# A nanobody against the copper-sensing repressor CsoR

The starting design is a 120-residue nanobody that lies across a largely helical face of CsoR, a bacterial copper-sensing transcriptional repressor.

Target: MKKECQNCTRSKHRTEAEKKALIRRLRIISGQINGIEQMIVNDRYCDDVLIQISSTTNALKSLGNEILKSHMKTCMIKDIKDEKYEVVDDIIDLFSKLK

Starting nanobody: EVQLVESGGGLVQAGGSLRLSCAASGFTLEDSNSYWYRQAPGKEREWVAAIGFDRQTVYADSVKGRFTISRDNSKNTVYLQMNSLKPEDTAVYYCNVFDFEDYDRASDYWGQGTQVTVSS

A model of the two together, with the target as the first chain:
């Protein structure tokens, strides 16, 4: 039986530069969401609102893909060097969660 | 003062190409979403292409595969490369930029427009 959460919490160390870049993109995305709110308040034409929603959605997906790419580069290389080849299956599972 | 200045329009034969430019001053395009719209005489303005701050691009079906939007952050300029032009592309083309620098306000800016005329 697999023990739950006993020292199972995992974290990823990010450089300050990596962290800063990710947070900056999130802050811009937050501004896009606020902008969509203002477009609705100002009765902007629905095509304009939907285009902005599309831009915001794509920005979030792109951020998620960047986080996944960084995980693959760091975790796969480390685990393969330690001959922990099951990491490939773990990454395939992460791909399905981003769908 | 915020300004958007479009250039690159003109008269071109069907099948030809044009590159439109939209130079921005007074704010940074790098953190903005940029859009191209067009308006033909007697018609409603229509969206053509978008480029997000993260460089993700989206196109209207009528121009997909023929037009390419891009941004040069060092020149603070967004471009629209228009290939395989058709008479139906004849319109005034407008640059539209949403500035989200503060994340609190949605202010959009429009250029004055540049005429594109495609002859058959």
């Amino acid at each position: 039986m697999k023990k739950e959460c006993q020292n199972c919490t995992r974290s990823k160390h990010r450089t300050e530069a990596e962290k800063k870049a990710l947070i900056r993109r999130l802050r811009i995305i937050s501004g896009q969401i606020n902008g969509i709110e203002q477009m609705i308040v100002n009765d902007r034409y629905c095509d304009d609102v939907l285009i902005q929603i599309s831009s915001t959605t794509n920005a979030l997906k792109s951020l998620g893909n960047e986080i996944l790419k960084s995980h693959m580069k760091t975790c796969m290389i480390k685990d393969i060097k330690d001959e922990k080849y099951e990491v490939v299956d773990d990454i395939i599972d992460l791909f399905s969660k981003l769908k | 003062e915020v300004q958007l200045v479009e250039s690159g329009g003109g008269l071109v034969q069907a099948g030809g190409s044009l590159r439109l430019s939209c130079a921005a001053s007074g704010f940074t395009l790098e953190d903005s979403n940029s859009y191209w719209y067009r308006q033909a005489p007697g018609k409603e303005r229509e969206w053509v292409a978008a480029i997000g701050f993260d460089r993700q691009t989206v196109y209207a079906d009528s121009v997909k595969g023929r037009f390419t939007i891009s941004r040069d952050n060092s020149k603070n300029t967004v471009y629209l490369q228009m290939n395989s032009l058709k008479p139906e592309d004849t319109a005034v083309y407008y640059c539209n930029v949403f500035d989200f620098e503060d994340y609190d306000r949605a202010s959009d800016y429009w250029g004055q427009g540049t005429q594109v005329t495609v002859s058959s």

Residues are numbered sequentially along each chain, without an antibody scheme. All structures and binding outcomes here are computed, and none is measured.

The binder's CDR1 pairs E30 and D31 with target R24, while its Y35 sits against target I51, Q52 and S55. In CDR2, F53 covers a patch around target I28. CDR3 lays F98 against target M39 and Q52, F100 against G31 and Q32, and Y103 against R27 and I28. Binder R45 and D108 form salt bridges with target D48 and R44, respectively.

Mutations are always in the binder. Each variant is built on and compared with the reference, the best design so far.

## F98W

Incorporating F98W is predicted to boost affinity greatly. This CDR3 position keeps its contacts with target M39 and Q52, and the larger indole also reaches G35. A helical glycine leaves room for a flat ring, so better filling probably explains the gain, despite the loss of binder E30's salt bridge. This variant becomes the reference.

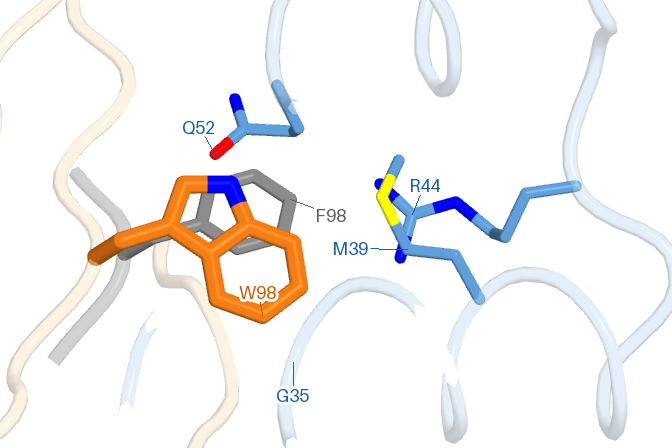
F98W beside target G35, M39, R44 and Q52, with the old side chain gray, the new one orange and target residues blue. Throughout, dashed lines are the polar contacts of just the one model drawn; some don't hold up in repeat predictions, and the text doesn't count them.

## G52Q and A106P

G52Q with A106P is expected to improve binding. In CDR2, glutamine replaces a glycine that made no lasting contact, hydrogen-bonding to target N58 and the S55 backbone. In CDR3, proline settles against target N34 and Q38 and makes a backbone hydrogen bond to Q38, which alanine only grazed. Either could be responsible, and both are carried forward.

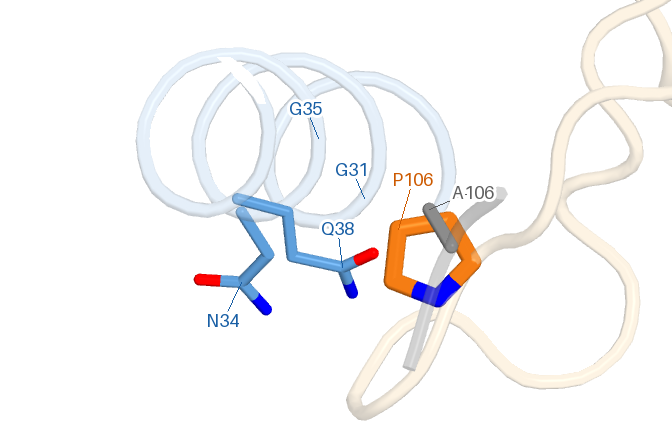
A106P with target G31, N34, G35 and Q38.

## Q56I and D104P

Swap in Q56I and D104P, and the modelled binder ends up weaker. Isoleucine still touches target N58 but cannot make glutamine's hydrogen bond to its backbone. P104 gains a backbone bond to target N34, while binder P106 loses its own to Q38. The exchange may be a poor one, though the cause is not isolated.

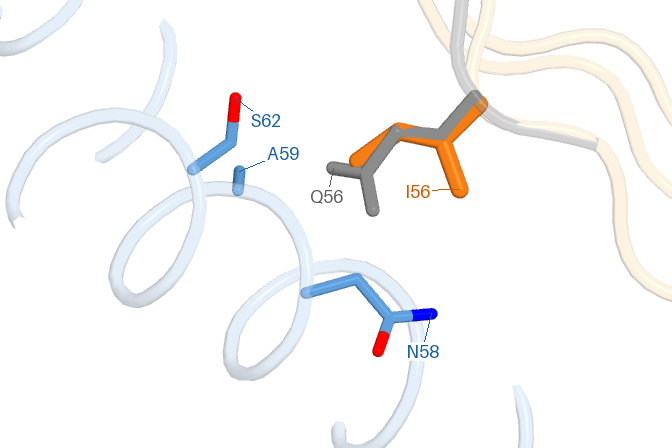
Q56I with target N58, A59 and S62.

## Y35H, Y103M, R105Y and D108N

Together, Y35H, Y103M, R105Y and D108N push predicted binding downward. The shorter histidine loses tyrosine's packing and hydrogen bonds around target I51, Q52 and S55, and neutral N108 gives up the salt bridge to target R44. Those are the likelier costs, since M103 preserves the old contacts and position 105 stays peripheral.

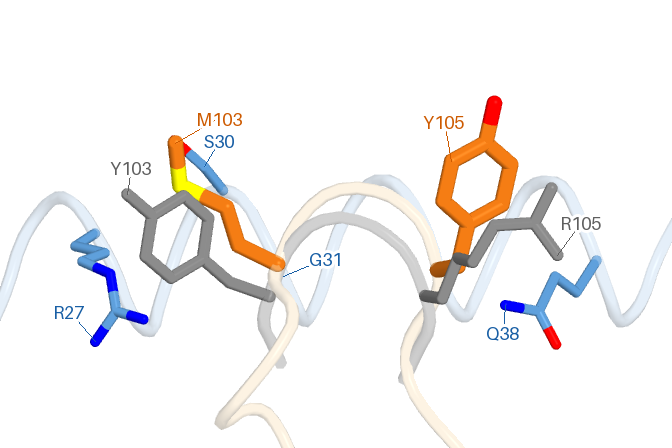
Y103M and R105Y with target R27, S30, G31 and Q38.

## Y103F and P106Y

What Y103F and P106Y do in the model is reduce binding. F103 keeps tyrosine's contacts with target R27 and N34. Y106 lies against target N34 and G35 but loses proline's hold on Q38, and may leave the loop more flexible. The reference stands.

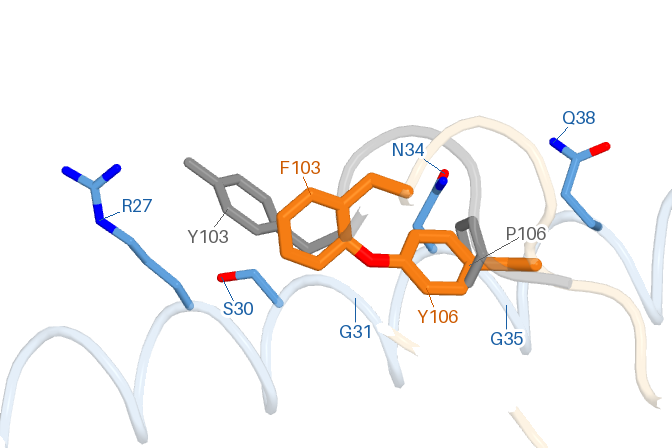
P106Y and Y103F with target R27, S30, G31, N34, G35 and Q38.

## N33Q

Incorporating N33Q is predicted to reduce affinity. The longer CDR1 amide hydrogen-bonds to target Q32 and S55, which asparagine only brushes. However, binder Y35 and W98 both lose packing against target Q52, and binder Q52 loses its bond to N58. The new bonds seem to come at the neighbours' expense.

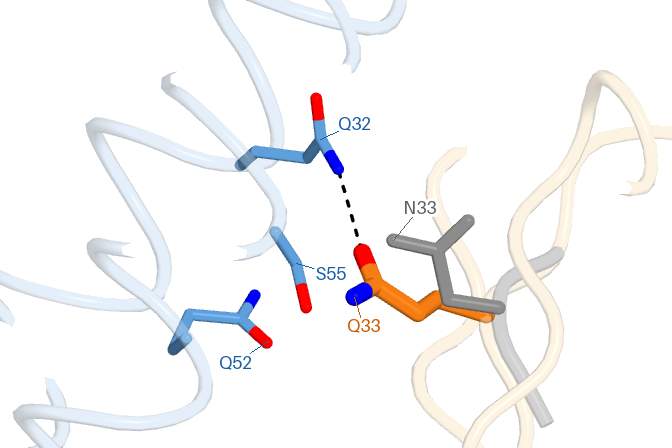
N33Q with target Q32, Q52 and S55.

## Y35R, F100W, Y103N and D104P

The set Y35R, F100W, Y103N and D104P is expected to weaken binding sharply. R35 trades aromatic packing for a salt bridge to target D48, approaching the like charge of target R44, and binder R45 loses its own bridge. W100 extends to target Q52, while binder W98 loses G35. N103 lets go of target R27, and P104 stays marginal. Disruption around the central aromatics is a plausible cause.

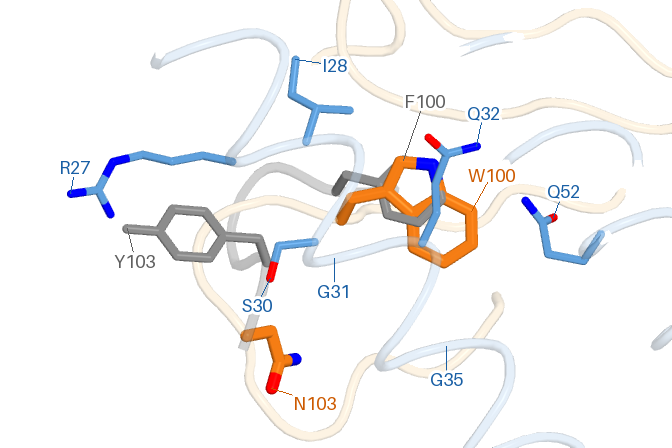
F100W and Y103N with target R27, I28, S30, G31, Q32, G35 and Q52.

## W98N

Swap in W98N and the predicted binding ends up far weaker. Asparagine hydrogen-bonds to target Q52 but abandons the packing across G35, M39 and Q52. With phenylalanine, tryptophan and asparagine each compared singly, this site appears to reward broad nonpolar surface.

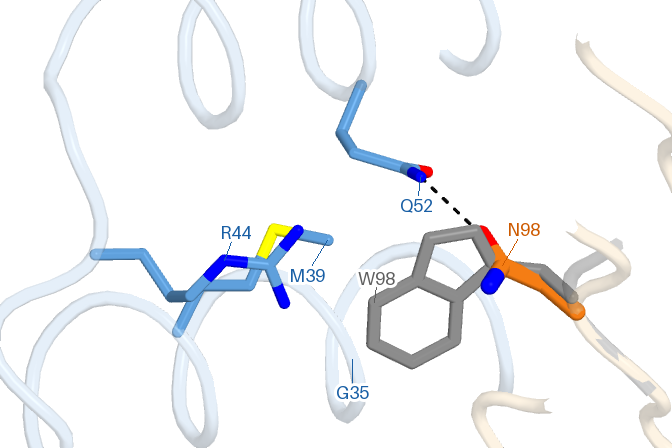
W98N with target G35, M39, R44 and Q52.

## Y35D and F100I

Y35D and F100I push computed binding steeply downward. The variant cannot be placed reliably on the target, so its contacts are unknown. It removes the rings that covered target I51 and Q52 and the I28, G31 and Q32 patch. Aspartate near target D48 could also be unfavourable, but that is conjecture.

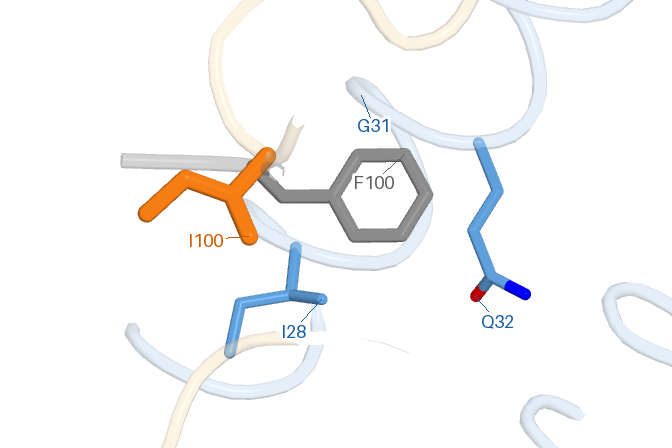
F100I, laid onto the earlier design's pose, with target I28, G31 and Q32.

## R55D, F100Y, D104L and D108E

What R55D, F100Y, D104L and D108E do to predicted binding is boost it. The contacts offer little explanation. Y100 covers the same patch as phenylalanine, E108 keeps the bridge to target R44, L104 only skims N34, and binder position 55 stays off the target. An acid there might suit this arginine-rich face at longer range. All four enter the reference.

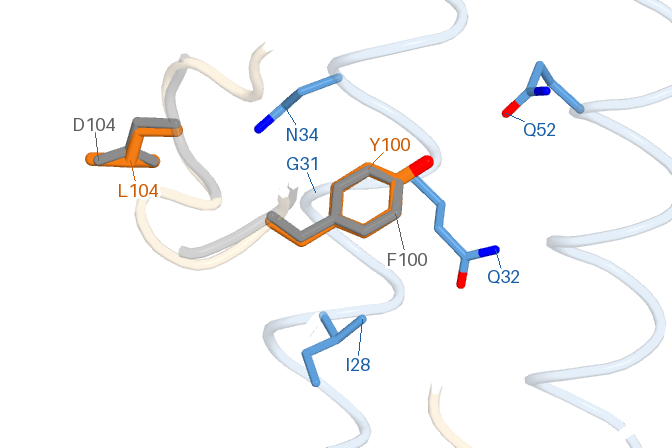
F100Y and D104L with target I28, G31, Q32, N34 and Q52.

## D54G, Y100G, R105S and P106D

Incorporating D54G, Y100G, R105S and P106D is predicted to reduce affinity severely. G54 removes the reference's salt bridge to target R25, G100 strips the ring from I28, G31 and Q32, and D106 loosens from N34 and Q38. S105 remains peripheral. With so much lost together, no single mutation can be blamed.

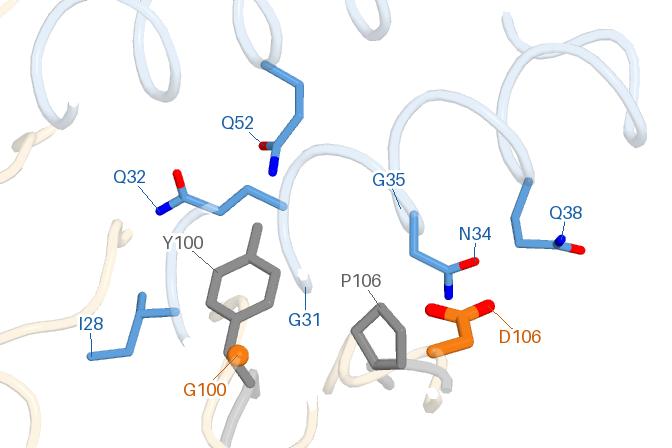
P106D and Y100G with target I28, G31, Q32, N34, G35, Q38 and Q52.

## E30I and D31T

E30I with D31T is expected to leave binding about as it is. These CDR1 residues give up a backbone hydrogen bond and a salt bridge to target R24, along with packing against I28. This edge may contribute little, as is common for exposed charge pairs. The reference is kept.

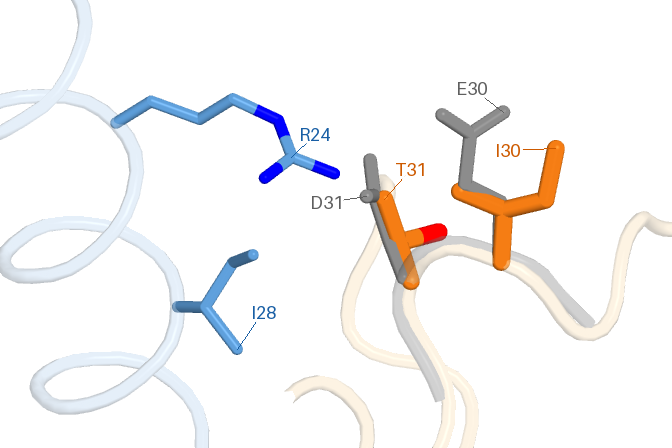
D31T and E30I with target R24 and I28.

## R105Y and P106W

Swap in R105Y and P106W, and the binder is predicted to be weaker. Y105 loses even arginine's glancing contact with target Q38. W106 spreads over target N34, G35 and Q38 but lacks proline's backbone hydrogen bond. As with tyrosine at 106, added bulk may not make up for proline's hold on the loop's shape.

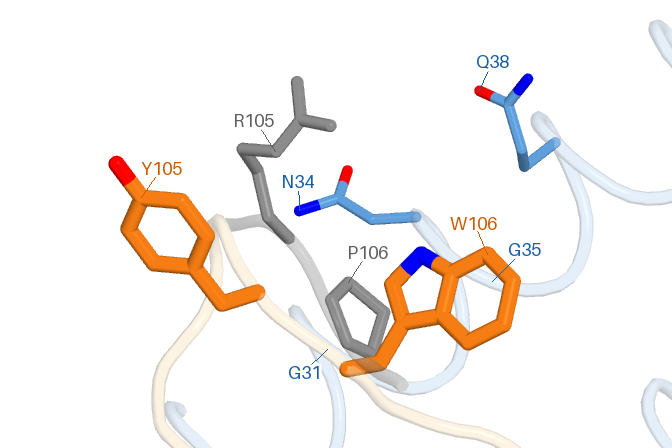
P106W and R105Y with target G31, N34, G35 and Q38.

## Y100F

Y100F moves predicted binding essentially nowhere. Both rings cover target I28, G31 and Q32, so the hydroxyl looks dispensable. This suggests that the earlier four-mutation gain owes little to F100Y. The reference retains tyrosine.

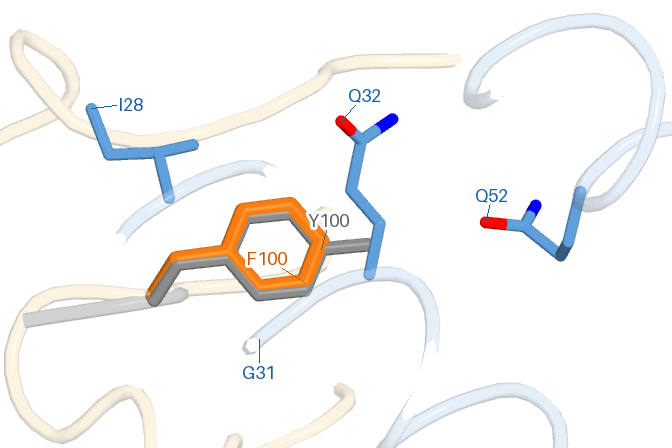
Y100F with target I28, G31, Q32 and Q52.

## E30D, E101S, D102N and L104P

What E30D, E101S, D102N and L104P do is leave modelled binding much as it was. D30 keeps the backbone bond to target R24, and positions 101 and 102 stay clear of the target. P104 gains a backbone bond to target N34 as binder Y103 and P106 lose theirs to N34 and Q38. The loop apparently tolerates this exchange, so the Q38 bond is not essential.

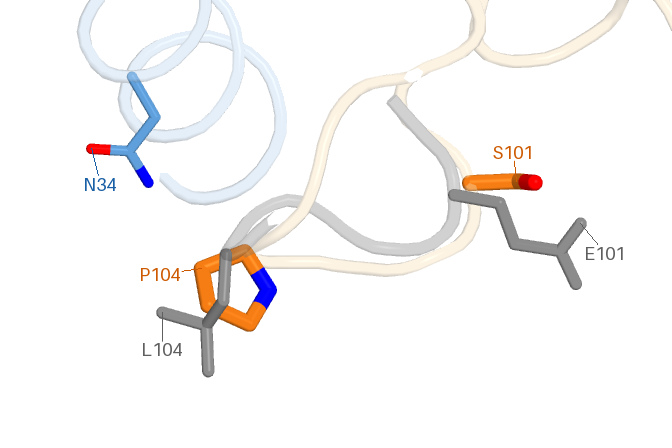
L104P and E101S with target N34.

## F53W and L104K

Incorporating F53W and L104K is not predicted to alter affinity appreciably. W53 keeps phenylalanine's contacts with target R25, I28 and A59, adds I29 and hydrogen-bonds to Q32. K104, like leucine, only skims target N34. The added contacts bring no evident benefit, and the pair is not retained.

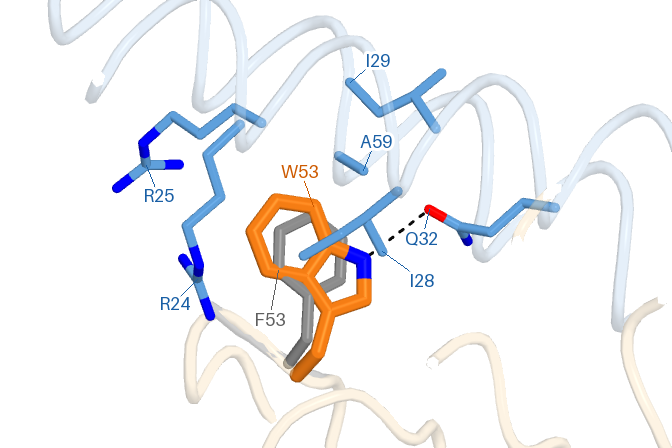
F53W with target R24, R25, I28, I29, Q32 and A59.

## E30N and Y103D

E30N with Y103D is expected to leave binding roughly unchanged. The backbone bonds to target R24 and N34 both survive, as they need no particular side chain. D103 loses the ring's packing against target R27, so that contact seems optional, although an acid near this arginine might compensate.

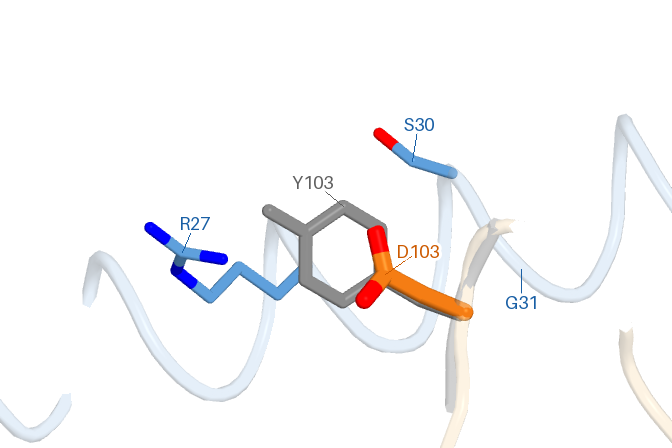
Y103D with target R27, S30 and G31.

## D54Y, Y103V, R105H and P106L

Swap in D54Y, Y103V, R105H and P106L, and modelled binding ends up much weaker. Y54 exchanges the salt bridge to target R25 for packing against R25, A59 and S62 and bonds to the N58 and A59 backbone. Binder Q52 and Q56 lose their hold on N58, perhaps crowded out. In CDR3, V103 slips from target R27 and N34, H105 makes no lasting contact, and L106 loses Q38. Either loop could account for the drop.

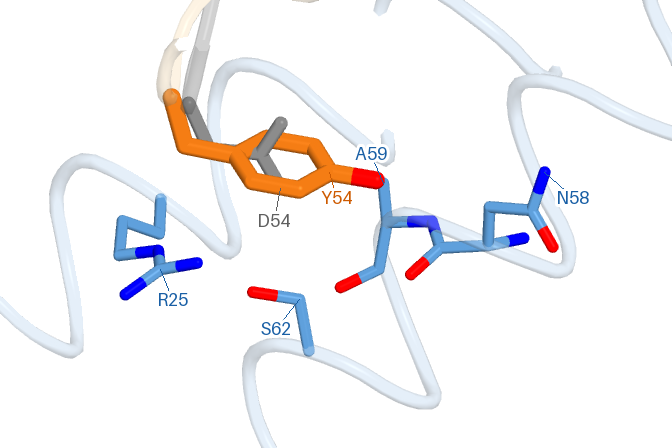
D54Y with target R25, N58, A59 and S62.

## Q56T, T57A, V58T and L104P

Q56T, T57A, V58T and L104P push predicted binding neither up nor down to any real degree. T56 loses its grip on target N58, as does binder Q52, while A57 and T58 contribute little. Binder D54 gains a hydrogen bond to target S62, and P104 one to N34. These may offset the losses, or the N58 bonds may simply be modest contributors.

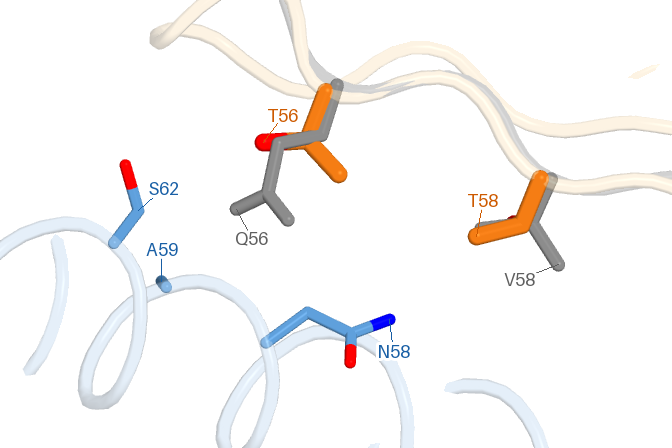
Q56T and V58T with target N58, A59 and S62.

## The final design

The best design carries G52Q, R55D, F98W, F100Y, D104L, A106P and D108E. It is predicted to bind far better than the start, with a confidently modelled interface.

Final nanobody: EVQLVESGGGLVQAGGSLRLSCAASGFTLEDSNSYWYRQAPGKEREWVAAIQFDDQTVYADSVKGRFTISRDNSKNTVYLQMNSLKPEDTAVYYCNVWDYEDYLRPSEYWGQGTQVTVSS

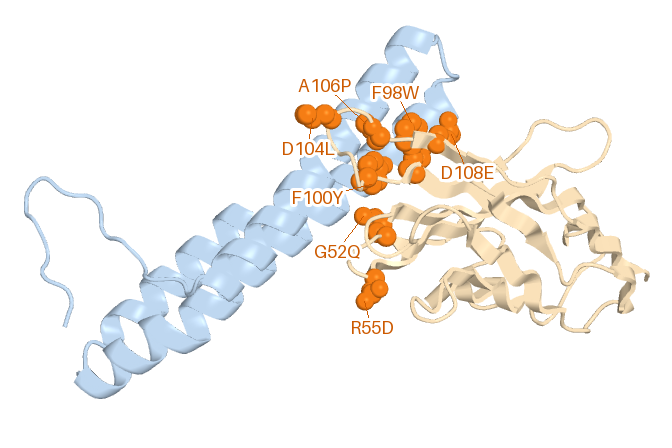
The final complex, with the target pale blue, the binder pale orange and side chains that differ from the start as orange spheres.

## What this target wants

The predictions favor an aromatic core. The clearest preference is tryptophan at binder position 98, over target G35, M39 and Q52. They also favor tyrosine at 35, against target I51, Q52 and S55, and phenylalanine or tyrosine at 100, over I28, G31 and Q32. Other replacements at 35 and 100 all fare poorly, though always alongside further mutations.

Around that core, the favored binder has proline at 106 beside target N34 and Q38, glutamine at 52 against S55, and either phenylalanine or tryptophan at 53. Acids at 54 and 108 face target R25 and R44. These assignments are less certain, since none is tested alone. Binder positions 30, 31 and 101 to 104 accept a range of side chains.

The predictions argue against shrinking the central rings, lengthening binder N33 to glutamine, or replacing P106 with something bulky. On this surface, a new hydrogen bond appears to be a poor trade if it disturbs the aromatic packing around target Q52.